The target is a bacterial GIY-YIG domain-containing protein: MFDILDKYKTQDHFFLTPENDLQTVCNAPADKSGVYVIYALKKGRVELIYIGHSGKIEKDGSLSIRNEGLGGLKDEIINGQQFGKTPAHIAWKKQMARENIEALNIYWYVTHNTRYTDCPEVLKRNLLRQHQDIFGVFPKWNKSI

The starting design is a 93-residue minibinder: MAELIAWRYRHRDAFLERYRDPRYRAIIRRLERLWRRRDREGAEREARRALREIFPPGSPRYRRAERVFEGASVDSKIFIILTAIDYALEAER

Co-folded model of the target and the binder:
């Protein structure tokens, strides 16, 4: 949905289903930062349900690139807390069953390289604003307001 | 984006059942034909027409949506229209 993300050459996606395991199927890098976008696949429907990021802005405004065990993309996806303190690798399947979601399609994008560094948090905010501008709401799994 | 659009059309019977509303059914079927024919210009024109049908022209909501829509690729425009129809139908229930 967000064509600006096409500029990021290091990107991929993967699927979470009731039959597989997030920790096994997540192919996001553990030592890179960026954004991720989750699409819920239902019978006859596709819904963009979440926009997330990995990467910390330091108090001097610089980007702290996250790595394994310190909030890199893989860690932020697997351990996301969209549903309280329960990490994503446990909580998302329960929520999928509750919402009749057949699969999640998770796209991730590394937003830094040797030529540029785009702040993941700033990018996430811009994507959320675009979603709100076009649809009038934030994605369902992003907290309201 | 093409993969996500293909998902909706792969499940066409379920998709059409959900979108039996005559306001939106014609839009969905015309976009499907144009997308399958790879008629990019026709698909863009139809998506723009559909945006005006979903959001009344001149409304503040239309102006905000149009700005995001105008910068989008054809595939993203199609995805946006199909998603906006989903939201419009949910709001009526």
């Amino acid at each position: 949905m967000f064509d600006i993300l096409d500029k990021y050459k290091t990107q991929d996606h993967f699927f979470l289903t009731p039959e597989n395991d997030l920790q096994t199927v997540c192919n996001a890098p553990a030592d890179k930062s960026g954004v991720y976008v989750i699409y819920a696949l239902k019978k006859g429907r596709v819904e963009l349900i979440y926009i997330g990021h990995s990467g910390k802005i330091e108090k001097d405004g610089s980007l702290s690139i996250r790595n394994e065990g310190l909030g890199g993309l893989k860690d932020e996806i697997i351990n996301g807390q969209q549903f309280g303190k329960t990490p994503a690798h446990i909580a998302w399947k329960k929520q999928m069953a509750r919402e009749n979601i057949e699969a999640l399609n998770i796209y991730w994008y590394v937003t830094h390289n040797t030529r540029y560094t785009d702040c993941p948090e700033v990018l996430k905010r811009n994507l959320l604003r675009q979603h709100q501008d076009i649809f009038g709401v934030f994605p369902k799994w992003n907290k309201s307001i | 984006m093409a993969e996500l659009i293909a998902w909706r059309y792969r499940h066409r019977d379920a998709f059409l059942e959900r979108y039996r509303d005559p306001r939106y059914r014609a839009i969905i079927r015309r976009l499907e034909r144009l997308w399958r024919r790879r008629d990019r210009e026709g698909a863009e024109r139809e998506a723009r027409r559909a945006l005006r049908e979903i959001f009344p022209p001149g409304s503040p909501r239309y102006r905000r949506a149009e700005r995001v829509f105008e910068g989008a690729s054809v595939d993203s425009k199609i995805f946006i229209i199909l998603t906006a129809i989903d939201y419009a139908l949910e709001a009526e229930r």

Binder helix 1 lies along the target's strands around Tyr39 and Val46, helix 5 meets the target helix ending at Phe135, and helix 6 spans both patches. All structures and binding effects here are computed estimates that only experiments could confirm. Each round mutates the best design so far and is compared with it.

Binder Phe79, in helix 6, rests against target Met1, Tyr39 and Val46. Would you keep Phe79Leu or drop it?

Drop it; predicted binding suffers greatly. Leucine only grazes target Met1, and helix 1 loses contacts too. The smaller side chain probably cannot fill this hydrophobic patch.

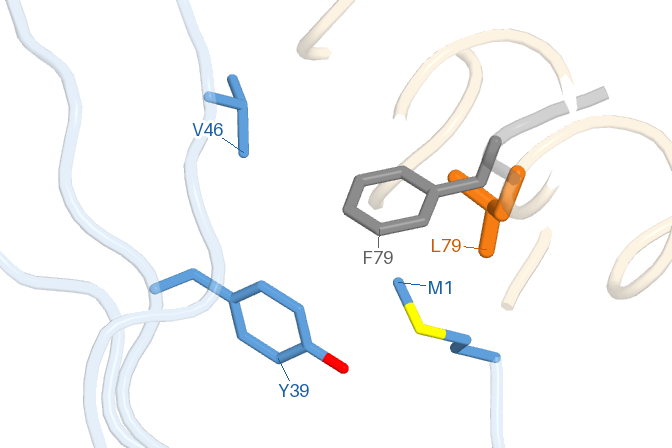
Phe79Leu beside target Met1, Tyr39 and Val46, with the old side chain gray, the new one orange and target residues blue. These views use one predicted model apiece and draw its polar contacts as dashes; the text follows the consensus of the predictions, so the two can differ.

Binder Glu3 skims target His13 and Tyr107, Arg8 hydrogen-bonds to Val46's backbone, Phe79 fills its patch, and Tyr87 touches Phe135 and Val137. Is combining Glu3Tyr, Arg8Phe, Phe79Trp and Tyr87Phe affinity-enhancing, affinity-reducing or neutral?

Strongly affinity-reducing, by prediction. Phe8 loses the hydrogen bond, while Trp79 trades target Val46 for Leu48 and Phe135. Either could matter, but the four mutations cannot be separated.

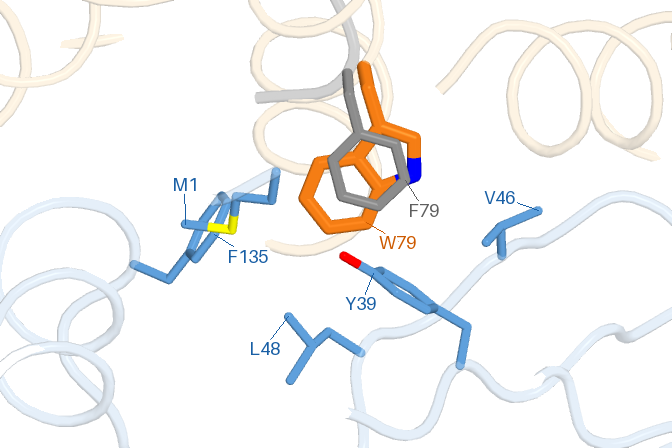
Phe79Trp with target Met1, Tyr39, Val46, Leu48 and Phe135.

Binder Trp7 hydrogen-bonds to the target backbone at Lys42, Arg61 at Ile134 and Phe135, and Ser76 at Met1, while His11 brushes Gly44. What do Trp7Phe, His11Asn, Arg61Leu and Ser76Tyr do together?

They sharply impair modelled binding. Tyr76 finds target Gln130 and Asn11 settles against Gly44, but the side-chain bonds to the backbone from positions 7, 61 and 76 vanish, a plausible shared cost.

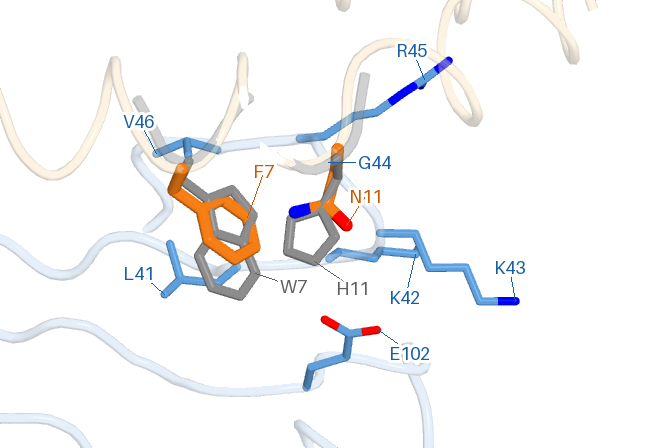
Trp7Phe and His11Asn near target Leu41 through Val46.

Binder Arg61, in helix 5, touches target Phe135 besides making its two backbone bonds. Weaker or stronger with Arg61Ile alone?

Much weaker, as computed. Isoleucine hardly reaches target Asp133 through Gly136. Helix ends expose backbone carbonyls, which likely suit a long hydrogen-bond donor better than a branched hydrocarbon.

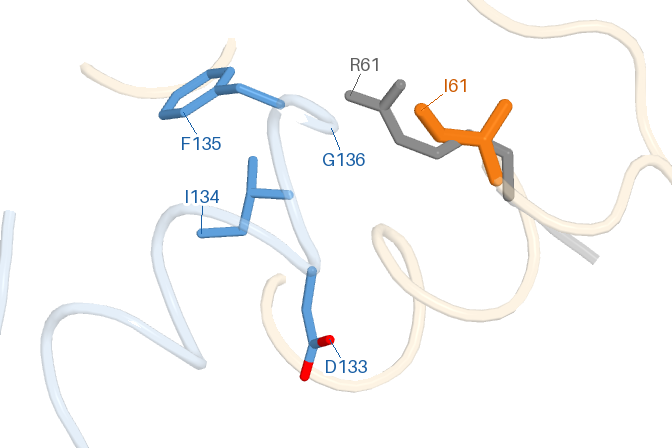
Arg61Ile beside target Asp133 through Gly136.

Binder Ile80, in helix 6, sits against target Ile134 and Phe135. Is Ile80Phe likely to hurt the interaction?

Yes, it is predicted to hurt. The ring adds target Met1, but binder Arg61 loses its hold on Phe135 and Ser73 a bond to Asp3. The extra bulk may displace its neighbours.

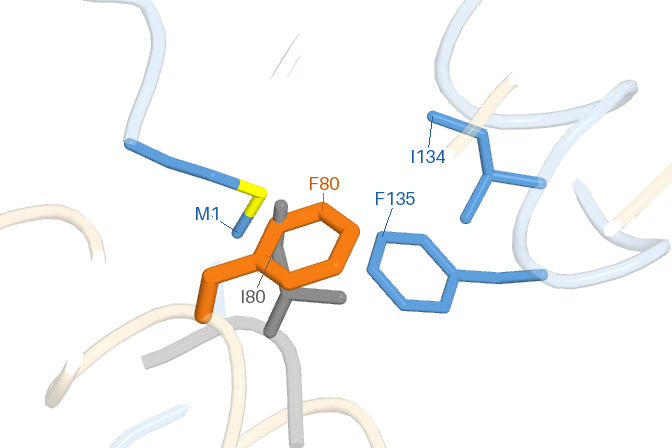
Ile80Phe with target Met1, Ile134 and Phe135.

Binder Tyr87, further along helix 6, covers target Phe135 and Val137. Should Tyr87Trp stay or go?

It goes; computed binding suffers. Tryptophan touches the same pair, while binder Ile80 loses Phe135. Perhaps the larger ring shifts the helix without gaining anything.

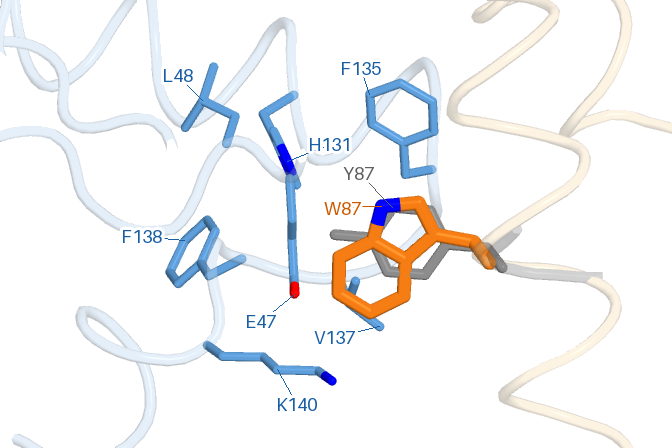
Tyr87Trp near target His131, Phe135 and Val137.

Binder Met1 touches the target's Met1, Val68 meets Gln130 and Ile134, and Trp7 and Arg61 make their backbone bonds. How would you classify Met1Gln, Trp7Phe, Arg61His and Val68Phe together?

Affinity-reducing in the model. Gln1 gains a bond to target Met1's backbone and Phe68 keeps valine's partners, but Phe7 and His61 lose their hydrogen bonds. Those losses may outweigh the gain, though no mutation is isolated.

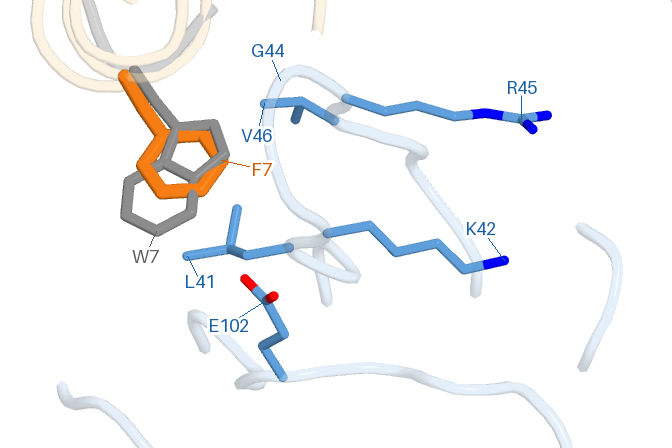
Trp7Phe near target Leu41, Lys42 and Val46.

Binder Phe55, in a loop, only grazes target Ile134. What does Phe55Tyr do to binding?

It enhances predicted binding, and this becomes the best design so far. The added hydroxyl bonds to target Ile134's backbone, and binder Ala65 gains a backbone bond with Asp133. Binder Arg61 loosens its grip, so tyrosine seems to take over part of the job of capping the target helix.

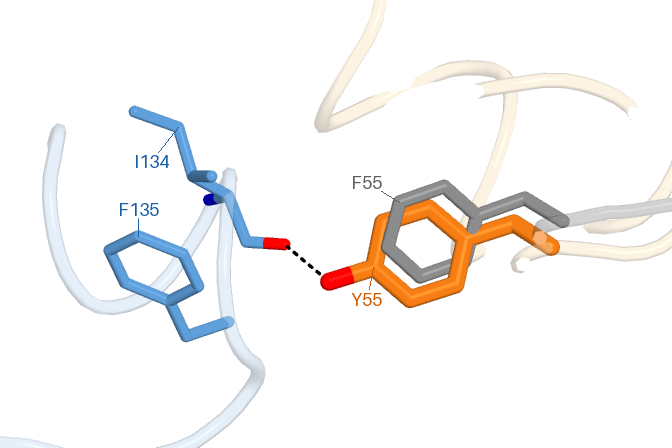
Phe55Tyr beside target Ile134 and Phe135.

Binder Ala65, in helix 5, now touches target Ile134 and bonds backbone to backbone with Asp133. Does Ala65Pro make the binder weaker or stronger?

Weaker, by prediction. The Ile134 contact survives but the bond disappears, probably because proline has no backbone NH to donate.

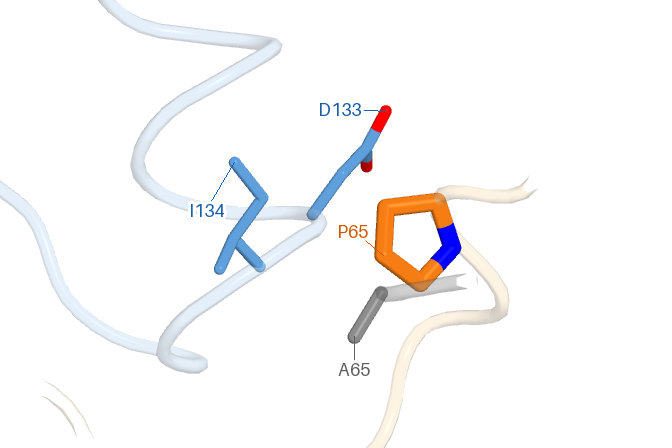
Ala65Pro with target Asp133 and Ile134.

Binder Arg61 now skims the target helix end, Ser76 bonds to Met1 and Asp3, Ile80 touches Met1, Ile134 and Phe135, and Glu90 pairs with Arg45. Would Arg61Tyr, Ser76Tyr, Ile80Leu and Glu90Ser together hurt?

Yes, badly, according to the model. Tyr61 reaches target Gly136, but Tyr76 swaps serine's bonds for one to Asp6, Leu80 loses Ile134, and Ser90 abandons the salt bridge. Several losses may add up.

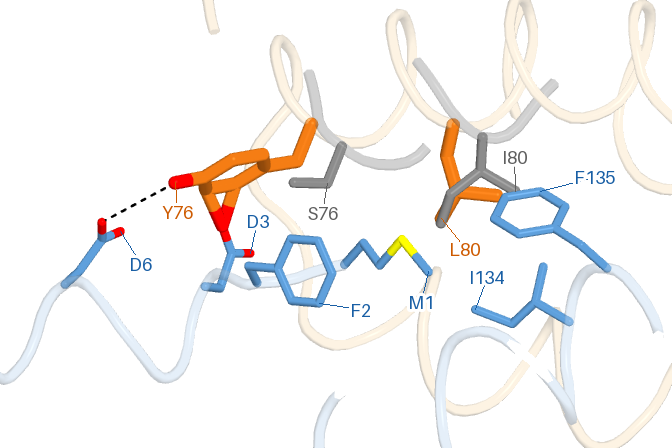
Ser76Tyr and Ile80Leu with target Met1, Phe2, Asp3, Asp6, Ile134 and Phe135.

Binder Arg40, in helix 4, has no lasting contact with the target. Would you keep Arg40Leu?

Either way; predicted binding hardly shifts, so it is not carried forward. Leucine makes no steady contact either, which probably explains the indifference.

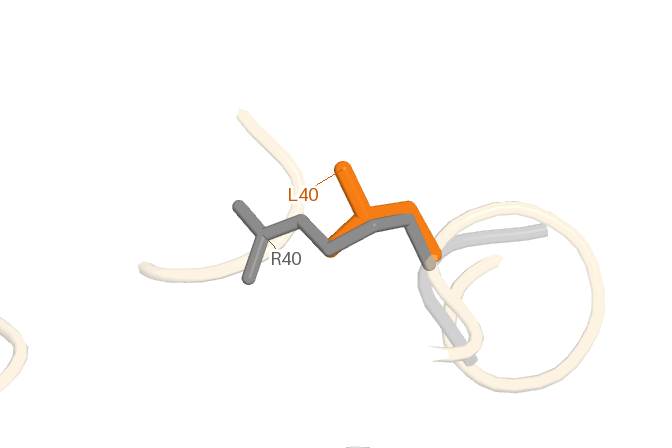
Arg40Leu, with no target residue close enough to draw.

Binder Trp7 lies against target Leu41, Lys42 and Val46, Arg61 skims the helix end, Asp86 pairs with Arg45, and Tyr87 touches His131, Phe135 and Val137. Are Trp7Glu, Arg61Val, Asp86Gln and Tyr87Gln jointly enhancing, reducing or neutral?

Heavily reducing, for computed affinity. Glu7 loses the bond to target Lys42, Gln86 exchanges its salt bridge for a bond to Val46's backbone, and Gln87 retains only Phe135. Removing two aromatic rings and a charge pair plausibly contributes.

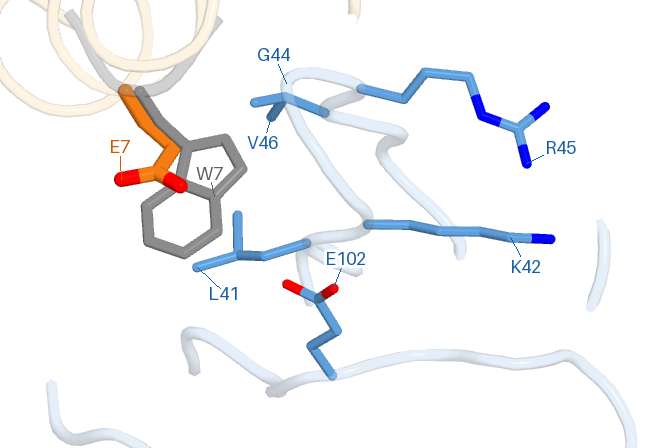
Trp7Glu near target Leu41, Lys42 and Val46.

Binder Tyr24, in helix 3, makes no steady target contact. What is the effect of Tyr24His?

It leaves modelled binding about unchanged and is set aside. Histidine also stays clear of the target, and the contacts that binder Trp7 and Asp86 lose seem to cost little.

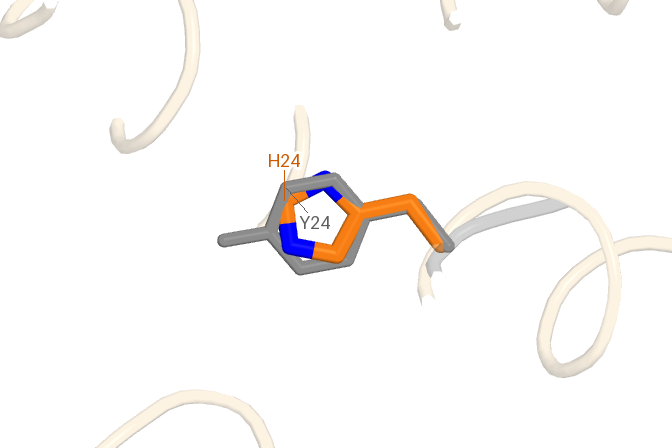
Tyr24His, with no target residue within drawing range.

Binder Ala14, in helix 1, touches target Lys43. Weaker or stronger with Ala14Val?

Neither, by prediction, so alanine stays. Valine meets the same lysine, and its extra carbons apparently find nothing more to bury.

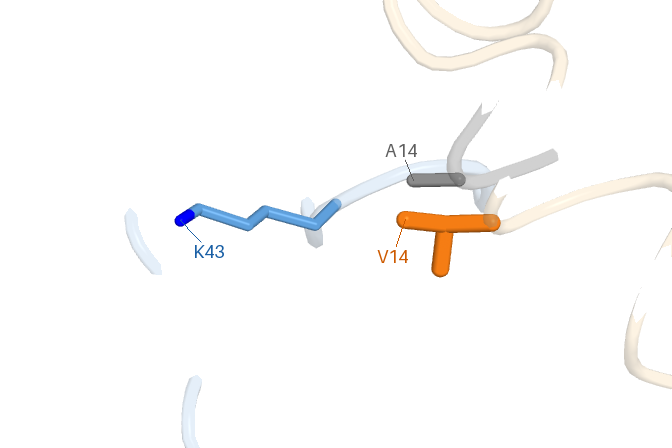
Ala14Val beside target Lys43.

Binder Met1 touches target Met1, Tyr55 bonds to Ile134's backbone, Ser73 bonds to Asp3, and Tyr87 covers His131, Phe135 and Val137. Are Met1Leu, Tyr55Met, Ser73Asn and Tyr87Val likely to do harm together?

Yes, the predicted loss is large. Met55 cannot replace the hydroxyl's bond, Asn73 keeps only the backbone bond to target Asp3, and Val87 reaches only Phe135. Binder Arg61 regains contacts, apparently too little to compensate.

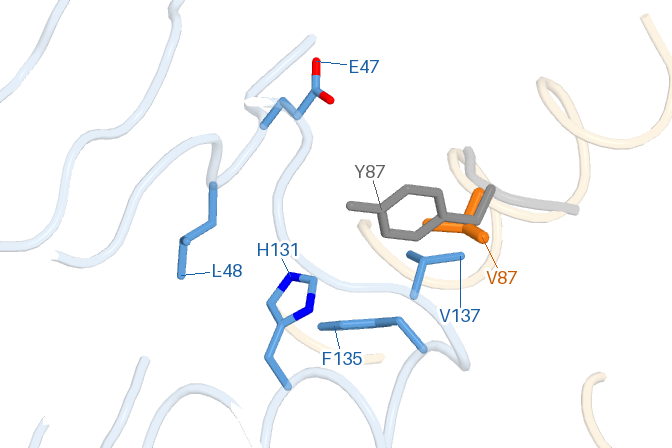
Tyr87Val near target His131, Phe135 and Val137.

Binder Arg8 touches target Arg45 and bonds to Val46's backbone, His11 touches Lys43, Ala72 brushes Asp3, and Ser76 bonds to Met1 and Asp3. Would you keep or drop the combination of Arg8Gln, His11Asn, Ala72Ser and Ser76Asn?

Keep it; predicted binding improves. Gln8 and Asn76 preserve the hydrogen bonds, while Asn11 and Ser72 make only glancing contact. Binder Trp7 trades target Lys42, bond included, for Gly44 and Arg45. Removing a positive charge beside target Arg45 may help, but no single mutation can be credited.

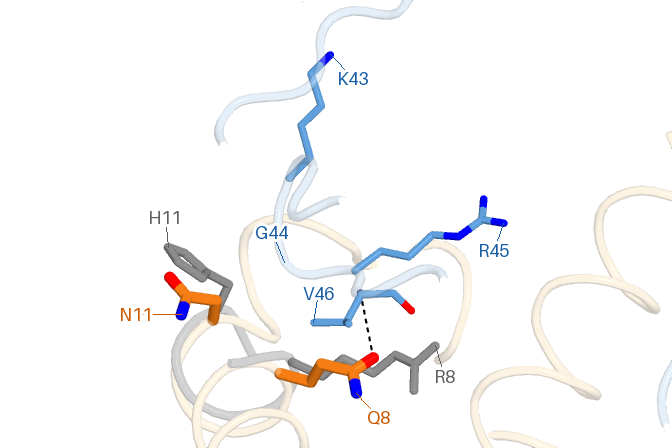
Arg8Gln and His11Asn beside target Lys43 through Val46.

The overall best design carries Phe55Tyr, Arg8Gln, His11Asn, Ala72Ser and Ser76Asn, has a confidently modelled interface, and is predicted to bind far better than the start: MAELIAWQYRNRDAFLERYRDPRYRAIIRRLERLWRRRDREGAEREARRALREIYPPGSPRYRRAERVFEGSSVDNKIFIILTAIDYALEAER

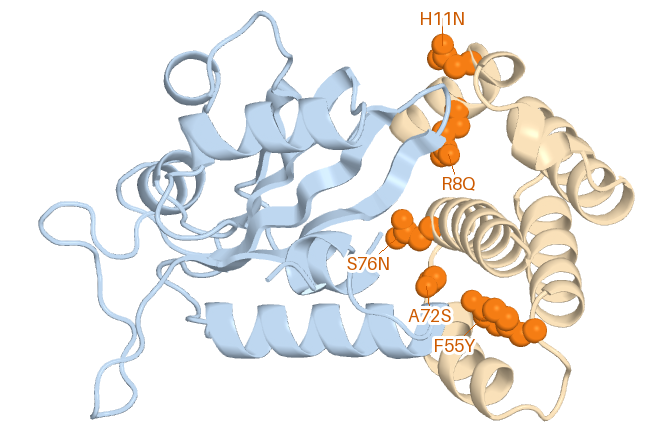
The whole final complex, with the target pale blue, the binder pale orange and side chains that differ from the start as orange spheres.

What does this target want from a binder? The predictions favor a closely fitted hydrophobic core on helix 6: Phe79 against target Met1, Tyr39 and Val46, Ile80 against Ile134 and Phe135, and Tyr87 over Phe135 and Val137. Binder Leu4 and Trp7 extend that cover along the target's strands.

Around the core, they favor hydrogen-bond donors facing exposed target backbone: binder Tyr55, Arg61 and the NH of Ala65 at the helix end around Asp133 and Ile134, Gln8 at Val46, and a small polar residue at 76 for Met1. The best design also holds target Asp3 with Ser73 and Asn76, and offsets target Arg45 with acidic Asp86 and Glu90.

They disfavor leucine at 79, larger rings at 80 or 87, isoleucine at 61 and proline at 65. Tyrosine at 76 and replacements of Trp7 also look unpromising, though they appear only in combinations. The substitutions tried at 14, 24 and 40 make little predicted difference.